# Fitting a helical minibinder to a glutaredoxin family protein

The starting design was an 85-residue minibinder that laid two helices and their connecting loop against a glutaredoxin family protein from Bacillaceae.

Target sequence: MKAKEIIVYVSNDCQESRKIMNFLEQLDVMYEKRNISENKAYLTELQRRNIYSTPVVIIDENIILGFQKNKITNLLHYGMLDKNEMG

Starting binder: SKAIIRQMEKHRGDAAEVVELGDYDPEDLEDFLATLTQIVYAYAQVNAKAARKMLKKARKAAKEGVSPEELIALIDEIIRMAEAN

Computed backbone of the complex, before any changes:
């Protein structure tokens, strides 16, 4: 089984960003944090993808705008099942 | 411009799914509004006049709170305003 690749774009002084980080950390989910307030190259990455808000959660190839708890949870569970099913 | 409207449409779809499933709490609705507001701020760089009207509606909704139906209606209204310009 392969671990999912999870990237979270966040910004300072953003409640939604804090909610996402807290949620993932409470679930013991490993993720790569990219803070656009600390490194403007991350903001450029989002803009090149035509993404205009933070936070953004990317789970493998799925892009989630803002803190959508149910969608994140479903992608974590559904993707694990897909990987097991395929092989 | 068109990319921003498509992002509004993606957001509308995500919100509609959550409302239809009935699996949400008041914080989920607030989070959808916060994300919508950021997308509208991005739209302001395309059309500041229209964006000011959109932001006024979004800020009012954030202060008063919205029902799930009101959230969907607000997103639809903002998309229509964006498409009209």
């Amino acid at each position: 089984m392969k671990a999912k690749e999870i990237i979270v774009y966040v910004s300072n002084d953003c409640q939604e960003s804090r909610k996402i980080m807290n949620f993932l950390e409470q679930l013991d989910v490993m993720y790569e944090k990219r803070n656009i307030s600390e490194n403007k190259a991350y903001l450029t990455e989002l803009q090149r993808r035509n993404i205009y808000s933070t936070p953004v959660v990317i789970i493998d190839e799925n892009i989630i705008l803002g803190f959508q708890k149910n969608k994140i949870t479903n992608l974590l569970h559904y993707g694990m099942l897909d990987k097991n099913e395929m092989g | 411009s068109k990319a921003i409207i498509r992002q509004m449409e993606k957001h509308r779809g995500d919100a509609a799914e959550v409302v239809e499933l009935g699996d949400y709490d008041p914080e989920d609705l607030e989070d959808f509004l916060a994300t919508l507001t950021q997308i509208v701020y991005a739209y302001a760089q395309v059309n500041a006049k229209a964006a000011r009207k959109m932001l006024k509606k979004a800020r009012k909704a954030a202060k008063e709170g919205v029902s799930p139906e009101e959230l969907i209606a607000l997103i639809d209204e903002i998309i229509r305003m964006a498409e009209a310009n």

All structures and binding changes described here came from a model's predictions, and none was measured.

On the binder's first helix, A3, I4 and Q7 met the target loop from N50 to Y52, K10 reached the target strand at I63 and L65, and D14 engaged target Q68 and K71. In the connecting loop, D23 hydrogen-bonded to target N70. The second helix ran from target K19 and E16, met by binder D31 and T35, to target Y52, met by binder A42.

## 1. I to Y at position 39

Binder I39, on the second helix, only grazed target Y52, S53 and L65. Swapping it for tyrosine was predicted to weaken binding to the target greatly.

The binder could no longer be placed with confidence. The light contacts of isoleucine probably did not mean that there was room for an aromatic ring, and the starting design was kept.

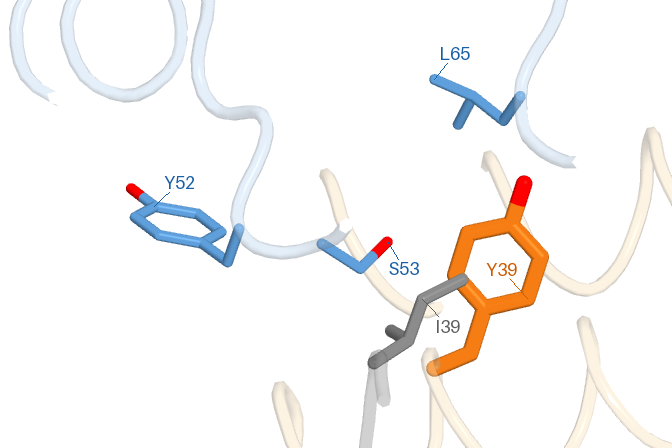
I to Y at position 39 beside target Y52, S53 and L65, with the old side chain in gray, the new one in orange and target residues in blue. Throughout, dashed lines are the polar contacts of just the one model drawn; the text follows the consensus of the predictions, so the two can differ.

## 2. Q to N at position 38

Binder Q38, on the second helix, rested against target S53 and hydrogen-bonded to the backbone of T54. Engineered into the starting design, the swap to asparagine tightened predicted binding, giving a new best design so far.

N38 kept the bond to target T54 and added one to E16, while binder D25 gained a salt bridge with target K69. The shorter side chain may have held its amide where it could reach both partners.

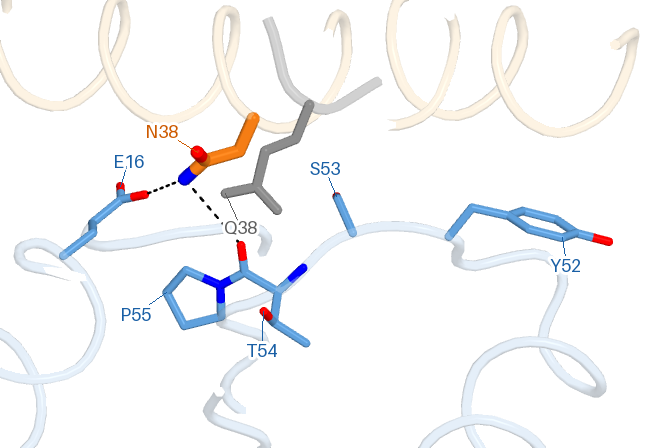
Q to N at position 38, with target E16, S53, T54 and P55.

## 3. D to H at position 23 and T to Y at position 35

Binder D23 hydrogen-bonded through its backbone to target N70, while binder T35 bonded to target E16 and lay against L65 and G66. With histidine and tyrosine in their places, predicted binding was sharply reduced.

No reliable arrangement of the complex emerged. Tyrosine may have been too large for the spot that threonine occupied, although the effects of the two swaps could not be separated.

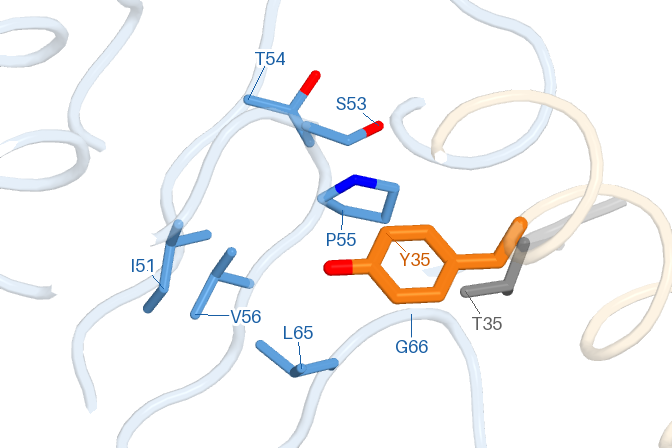
T to Y at position 35, with target residues including S53, T54, L65 and G66.

## 4. Q to E at position 7

Binder Q7 leaned on target I51 and hydrogen-bonded to S53 and the backbone of Y52. Glutamate at this position was predicted to weaken binding severely.

The model found no convincing placement for this design. Glutamate has nearly the shape of glutamine, so the added charge or the loss of a hydrogen-bond donor was the likely difficulty in this particular sequence.

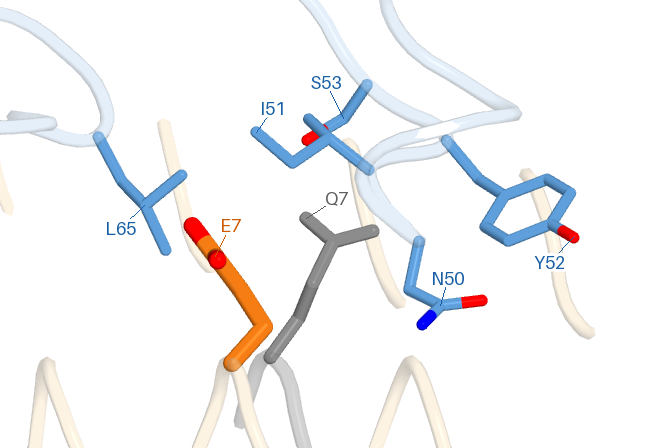
Q to E at position 7, overlaid on the earlier design's pose near target I51, Y52 and S53.

## 5. N to E at position 38

Binder N38 linked target E16 and the backbone of T54 by hydrogen bonds. Introduced into the best design so far, the swap to glutamate loosened modelled binding greatly.

The binder's position became uncertain. A carboxylate ordinarily cannot donate a hydrogen bond, and this one would probably have repelled target E16 as well.

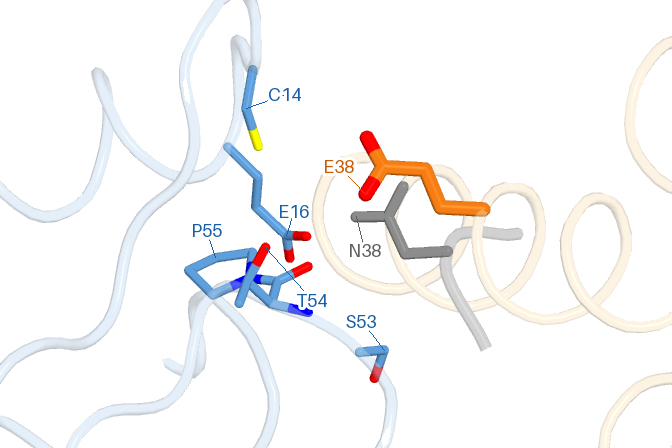
N to E at position 38, overlaid on the earlier design's pose near target C14, E16 and T54.

## 6. D to E at position 23 and D to M at position 28

Binder D23 held target N70 through its backbone, and binder D28, on the second helix, brushed target K69 and N70. With glutamate at 23 and methionine at 28, binding was expected to be much reduced.

E23 kept the backbone bond, and M28 settled against target N70. Elsewhere, binder K10 lost its bond to the backbone of target I63, and binder D25 lost its salt bridge with target K69. These losses may have outweighed the local gain, though neither swap could be singled out as the cause.

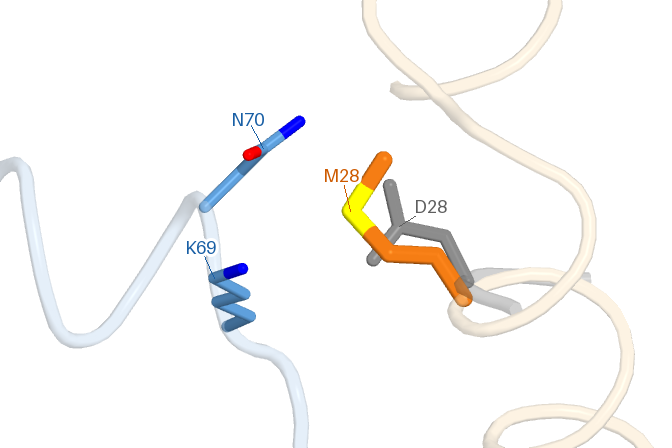
D to M at position 28, with target K69 and N70.

## 7. D to S at position 14 and E to Q at position 27

Binder D14 lay against target Q68, hydrogen-bonded to it and formed a salt bridge with K71. Binder E27, on the second helix, paired with target K19. Serine at 14 together with glutamine at 27 was predicted to weaken binding substantially.

Both new residues made only faint contact with the former partners, and binder N38 lost its bond to target T54. Removing the acids opposite the target's lysines was the likely cost, even though binder K10 no longer sat near the like charge of target K71.

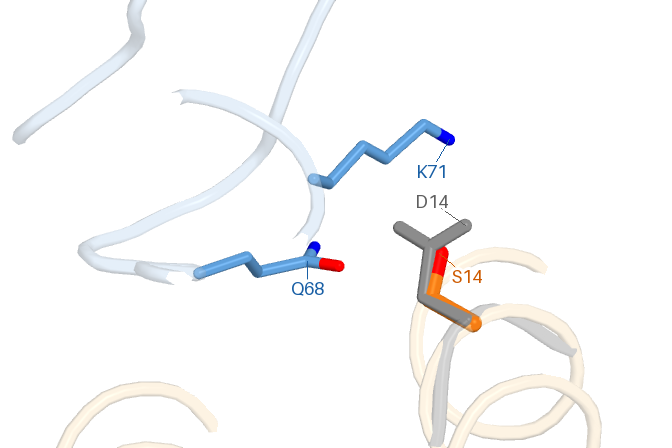
D to S at position 14, with target Q68 and K71.

## 8. T to R at position 35

Binder T35 hydrogen-bonded to target E16 and fitted against L65 and G66. Built into the best design so far, the swap to arginine loosened predicted binding drastically.

The model could not settle on a bound arrangement. Arginine might in principle have paired with target E16, but this result and the earlier design with tyrosine both suggested that the site had room only for a small side chain.

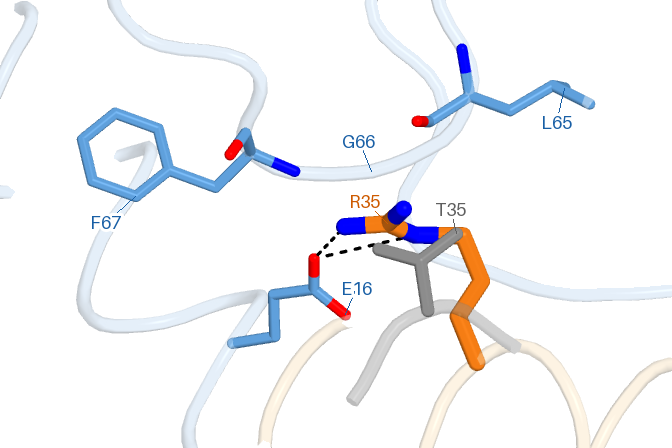
T to R at position 35, with target E16, L65, G66 and F67.

## 9. D to T at position 14

Binder D14 joined target Q68 by a hydrogen bond and K71 by a salt bridge. With threonine swapped in, computed binding was greatly reduced.

No dependable pose remained to inspect. Threonine can form hydrogen bonds but has no charge to offer a lysine, which pointed to the salt bridge as an important part of the aspartate's role.

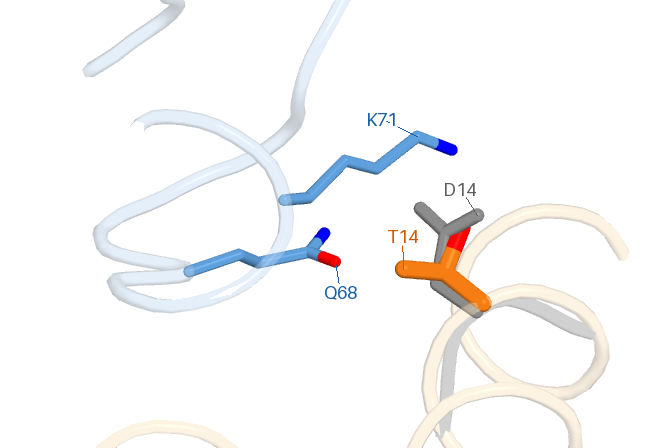
D to T at position 14, overlaid on the earlier design's pose near target Q68 and K71.

## 10. D to T at position 23 and N to E at position 38

The backbone of binder D23 bonded to target N70, and binder N38 bonded to target E16 and the backbone of T54. Threonine at 23 with glutamate at 38 was predicted to weaken binding.

T23 preserved the backbone bond, but E38 lost the asparagine's hydrogen bonds and only skimmed target S53 and T54. Binder D31 came against target F67 and near the like charge of E16. The decline was milder than with E38 alone in design 5, perhaps because removing an acid at 23 partly offset adding one at 38.

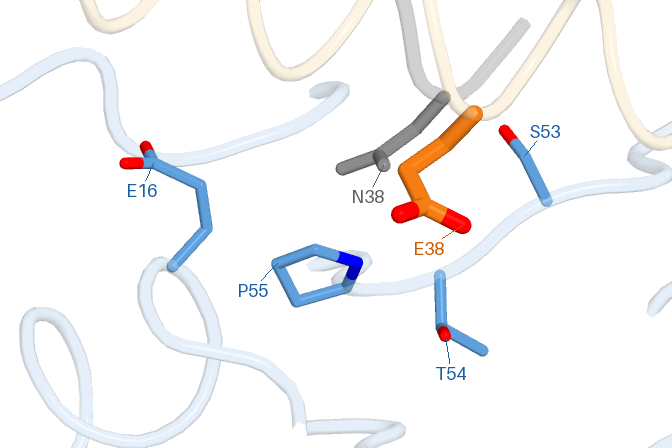
N to E at position 38, with target E16, S53, T54 and P55.

## 11. H to L at position 11

Binder H11, on the first helix, made only glancing contact with target L65 and Q68. Engineered into the best design so far, the swap to leucine tightened predicted binding, and it was carried forward alongside N38.

L11 touched the same residues just as lightly, so the contacts did not explain the gain. Leucine's preference for helices, or its nonpolar surface near target L65, may have helped.

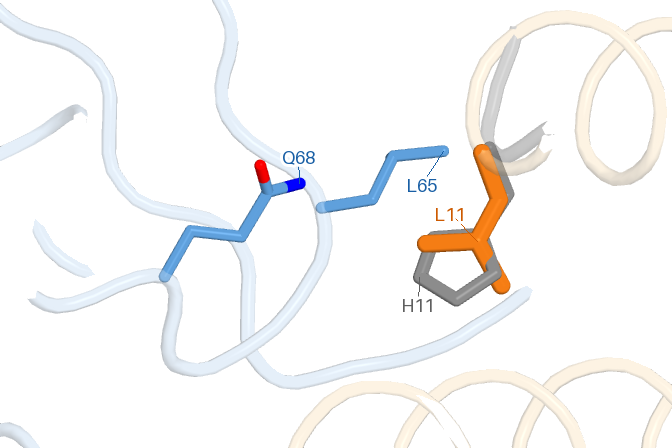
H to L at position 11, with target L65 and Q68.

## 12. Q to I at position 7 and E to W at position 27

Binder Q7 now rested on target I51 and L65 and bonded to S53 and the backbone of Y52. Binder E27 formed a salt bridge with target K19. With isoleucine at 7 and tryptophan at 27, modelled binding was steeply reduced.

The binder had no trustworthy placement. An isoleucine side chain cannot form hydrogen bonds and tryptophan cannot form a salt bridge, so either swap or both could have been responsible.

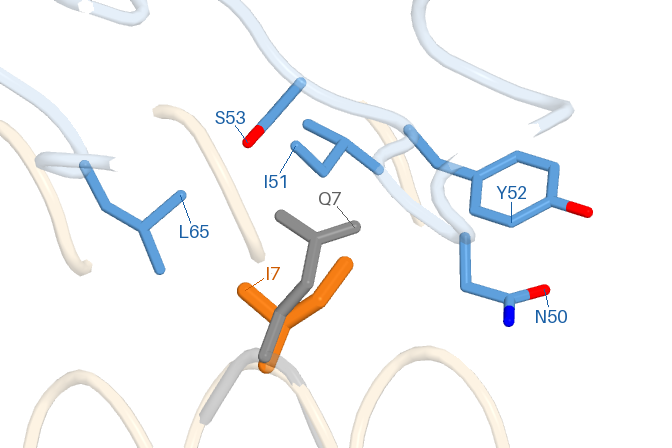
Q to I at position 7, overlaid on the earlier design's pose near target I51, Y52, S53 and L65.

## 13. N to Y at position 38

Binder N38 still bonded to target E16 and the backbone of T54. Tyrosine at this position was predicted to leave binding about as it was, and the best design so far retained asparagine.

The ring lay against target C14, E16 and P55. Binder A34 gained contact with target E16, while binder T35 lost its bond to that residue and binder D31 came near its like charge. Added packing seemingly made up for lost hydrogen bonds, suggesting that glutamate had suffered here for its charge more than its size.

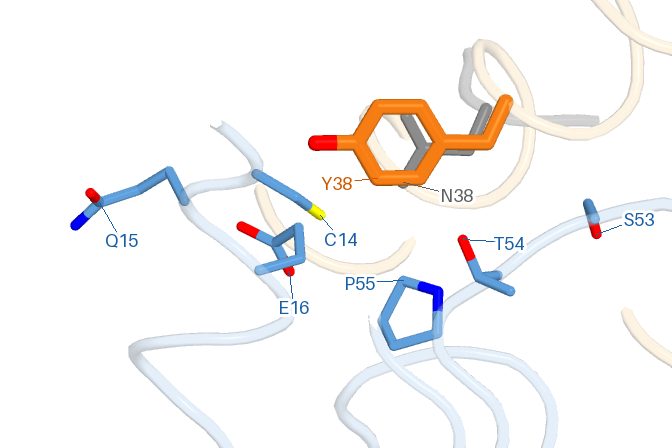
N to Y at position 38, with target C14, E16, T54 and P55.

## 14. Q to E at position 7 and D to N at position 23

Binder Q7 contacted target I51 and L65 and bonded to S53 and the backbone of Y52, while the backbone of binder D23 bonded to target N70. Introduced into the best design so far, glutamate at 7 and asparagine at 23 tightened computed binding, and both were kept.

E7 retained the glutamine's contacts and added a bond to the backbone of target S53, a natural role for a carboxylate facing backbone NH groups. N23 kept the bond to target N70, and binder A42 gained contact with target S53. Binder D25 and N38 lost their links to target K69 and T54, respectively.

The same glutamate had fared very poorly in design 4. Neutralizing position 23 may have balanced its charge, echoing design 10, but L11 had also arrived in the meantime, so no single swap could take the credit.

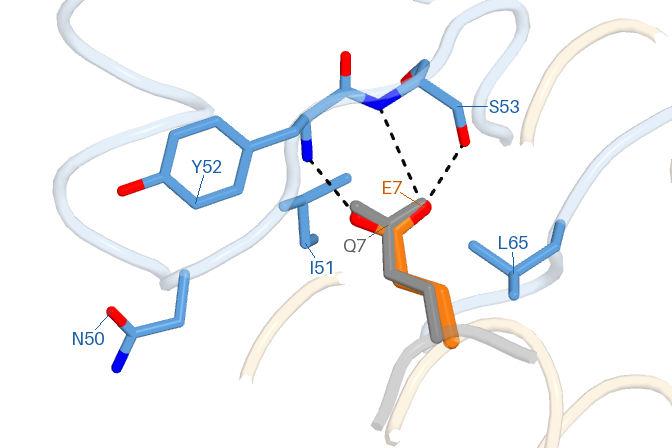
Q to E at position 7, with target I51, Y52, S53 and L65.

## 15. L to K at position 11 and N to Y at position 23

Binder L11 lightly touched target L65 and Q68, and binder N23 bonded through its backbone to target N70. With lysine at 11 and tyrosine at 23, predicted binding was heavily reduced.

The complex could not be modelled with confidence. Lysine may have brought an unwelcome charge near target L65, or tyrosine may have disturbed the binder's loop, but neither was tested alone.

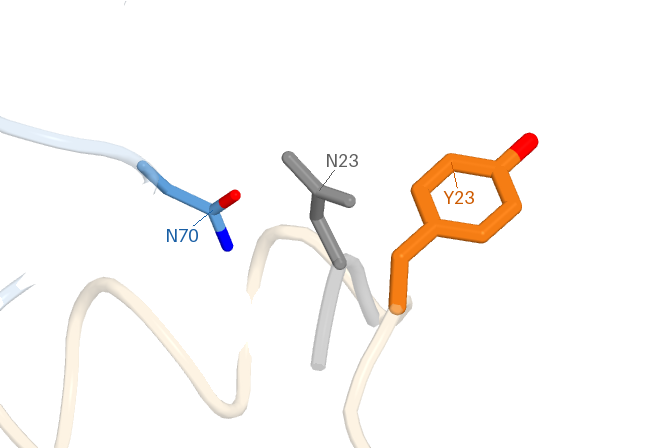
N to Y at position 23, overlaid on the earlier design's pose near target N70.

## 16. D to L at position 14

Binder D14 still held its hydrogen bond to target Q68 and its salt bridge with K71. Leucine at this position was predicted to weaken binding greatly.

The binder's placement was again unresolved. Leucine suits a helix well but could supply neither interaction, which supported the inference from serine and threonine that this site depended on a carboxylate.

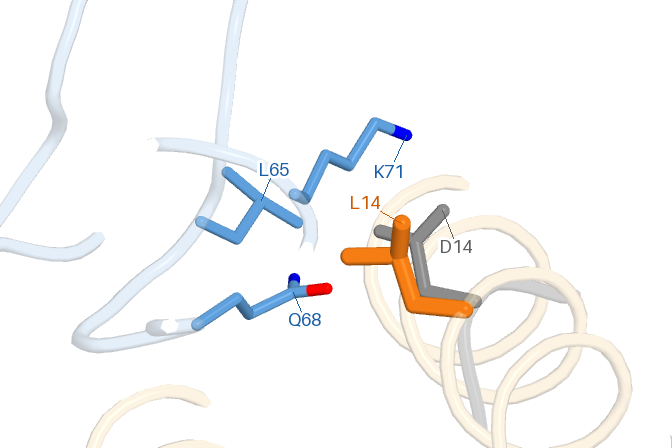
D to L at position 14, overlaid on the earlier design's pose near target L65, Q68 and K71.

## The final design

Design 14 was the best overall, with a confidently modelled interface and far better predicted binding than the start. It carried Q to E at position 7, H to L at position 11, D to N at position 23 and Q to N at position 38.

Final binder: SKAIIREMEKLRGDAAEVVELGNYDPEDLEDFLATLTNIVYAYAQVNAKAARKMLKKARKAAKEGVSPEELIALIDEIIRMAEAN

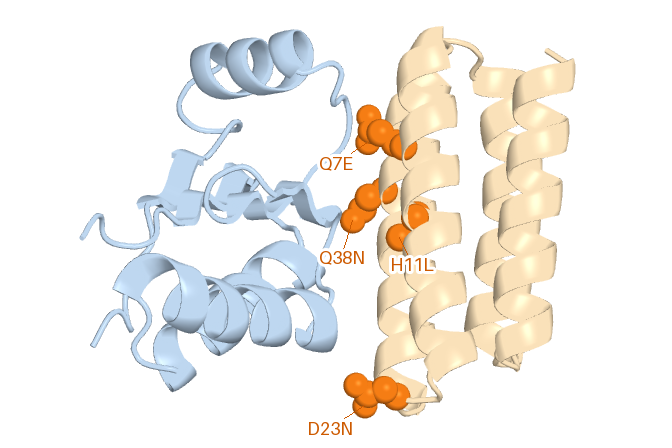
The whole final complex, with the target in pale blue, the binder in pale orange and side chains that differ from the start as orange spheres.

## What the predictions favored for this target

On the binder's first helix, the predictions favored aspartate at 14, facing target Q68 and K71, and every design with a neutral replacement fared far worse. Position 7 suited a side chain that could hydrogen-bond to the target loop at Y52 and S53. Glutamine served, and glutamate was favored only in the company of L11 and N23. Leucine was preferred to histidine at 11.

On the second helix, the predictions favored threonine at 35, against target E16, L65 and G66, and isoleucine at 39. Position 38 accepted asparagine or tyrosine about equally, with both neutral side chains reaching target E16. Binder A3, I4 and A42 around target Y52, K10 at target I63, D31 at target K19 and F32 at target Q68 completed the interface but were never varied. Loop position 23 held target N70 through its backbone, so its side chain may have mattered mainly for charge.

The changes to avoid were bulky residues at 35 or 39, an acid at 38 beside target E16, and loss of the acid at 14. Added negative charge appeared better tolerated when the acid at 23 was removed, so a swap was best judged within the whole sequence that carried it.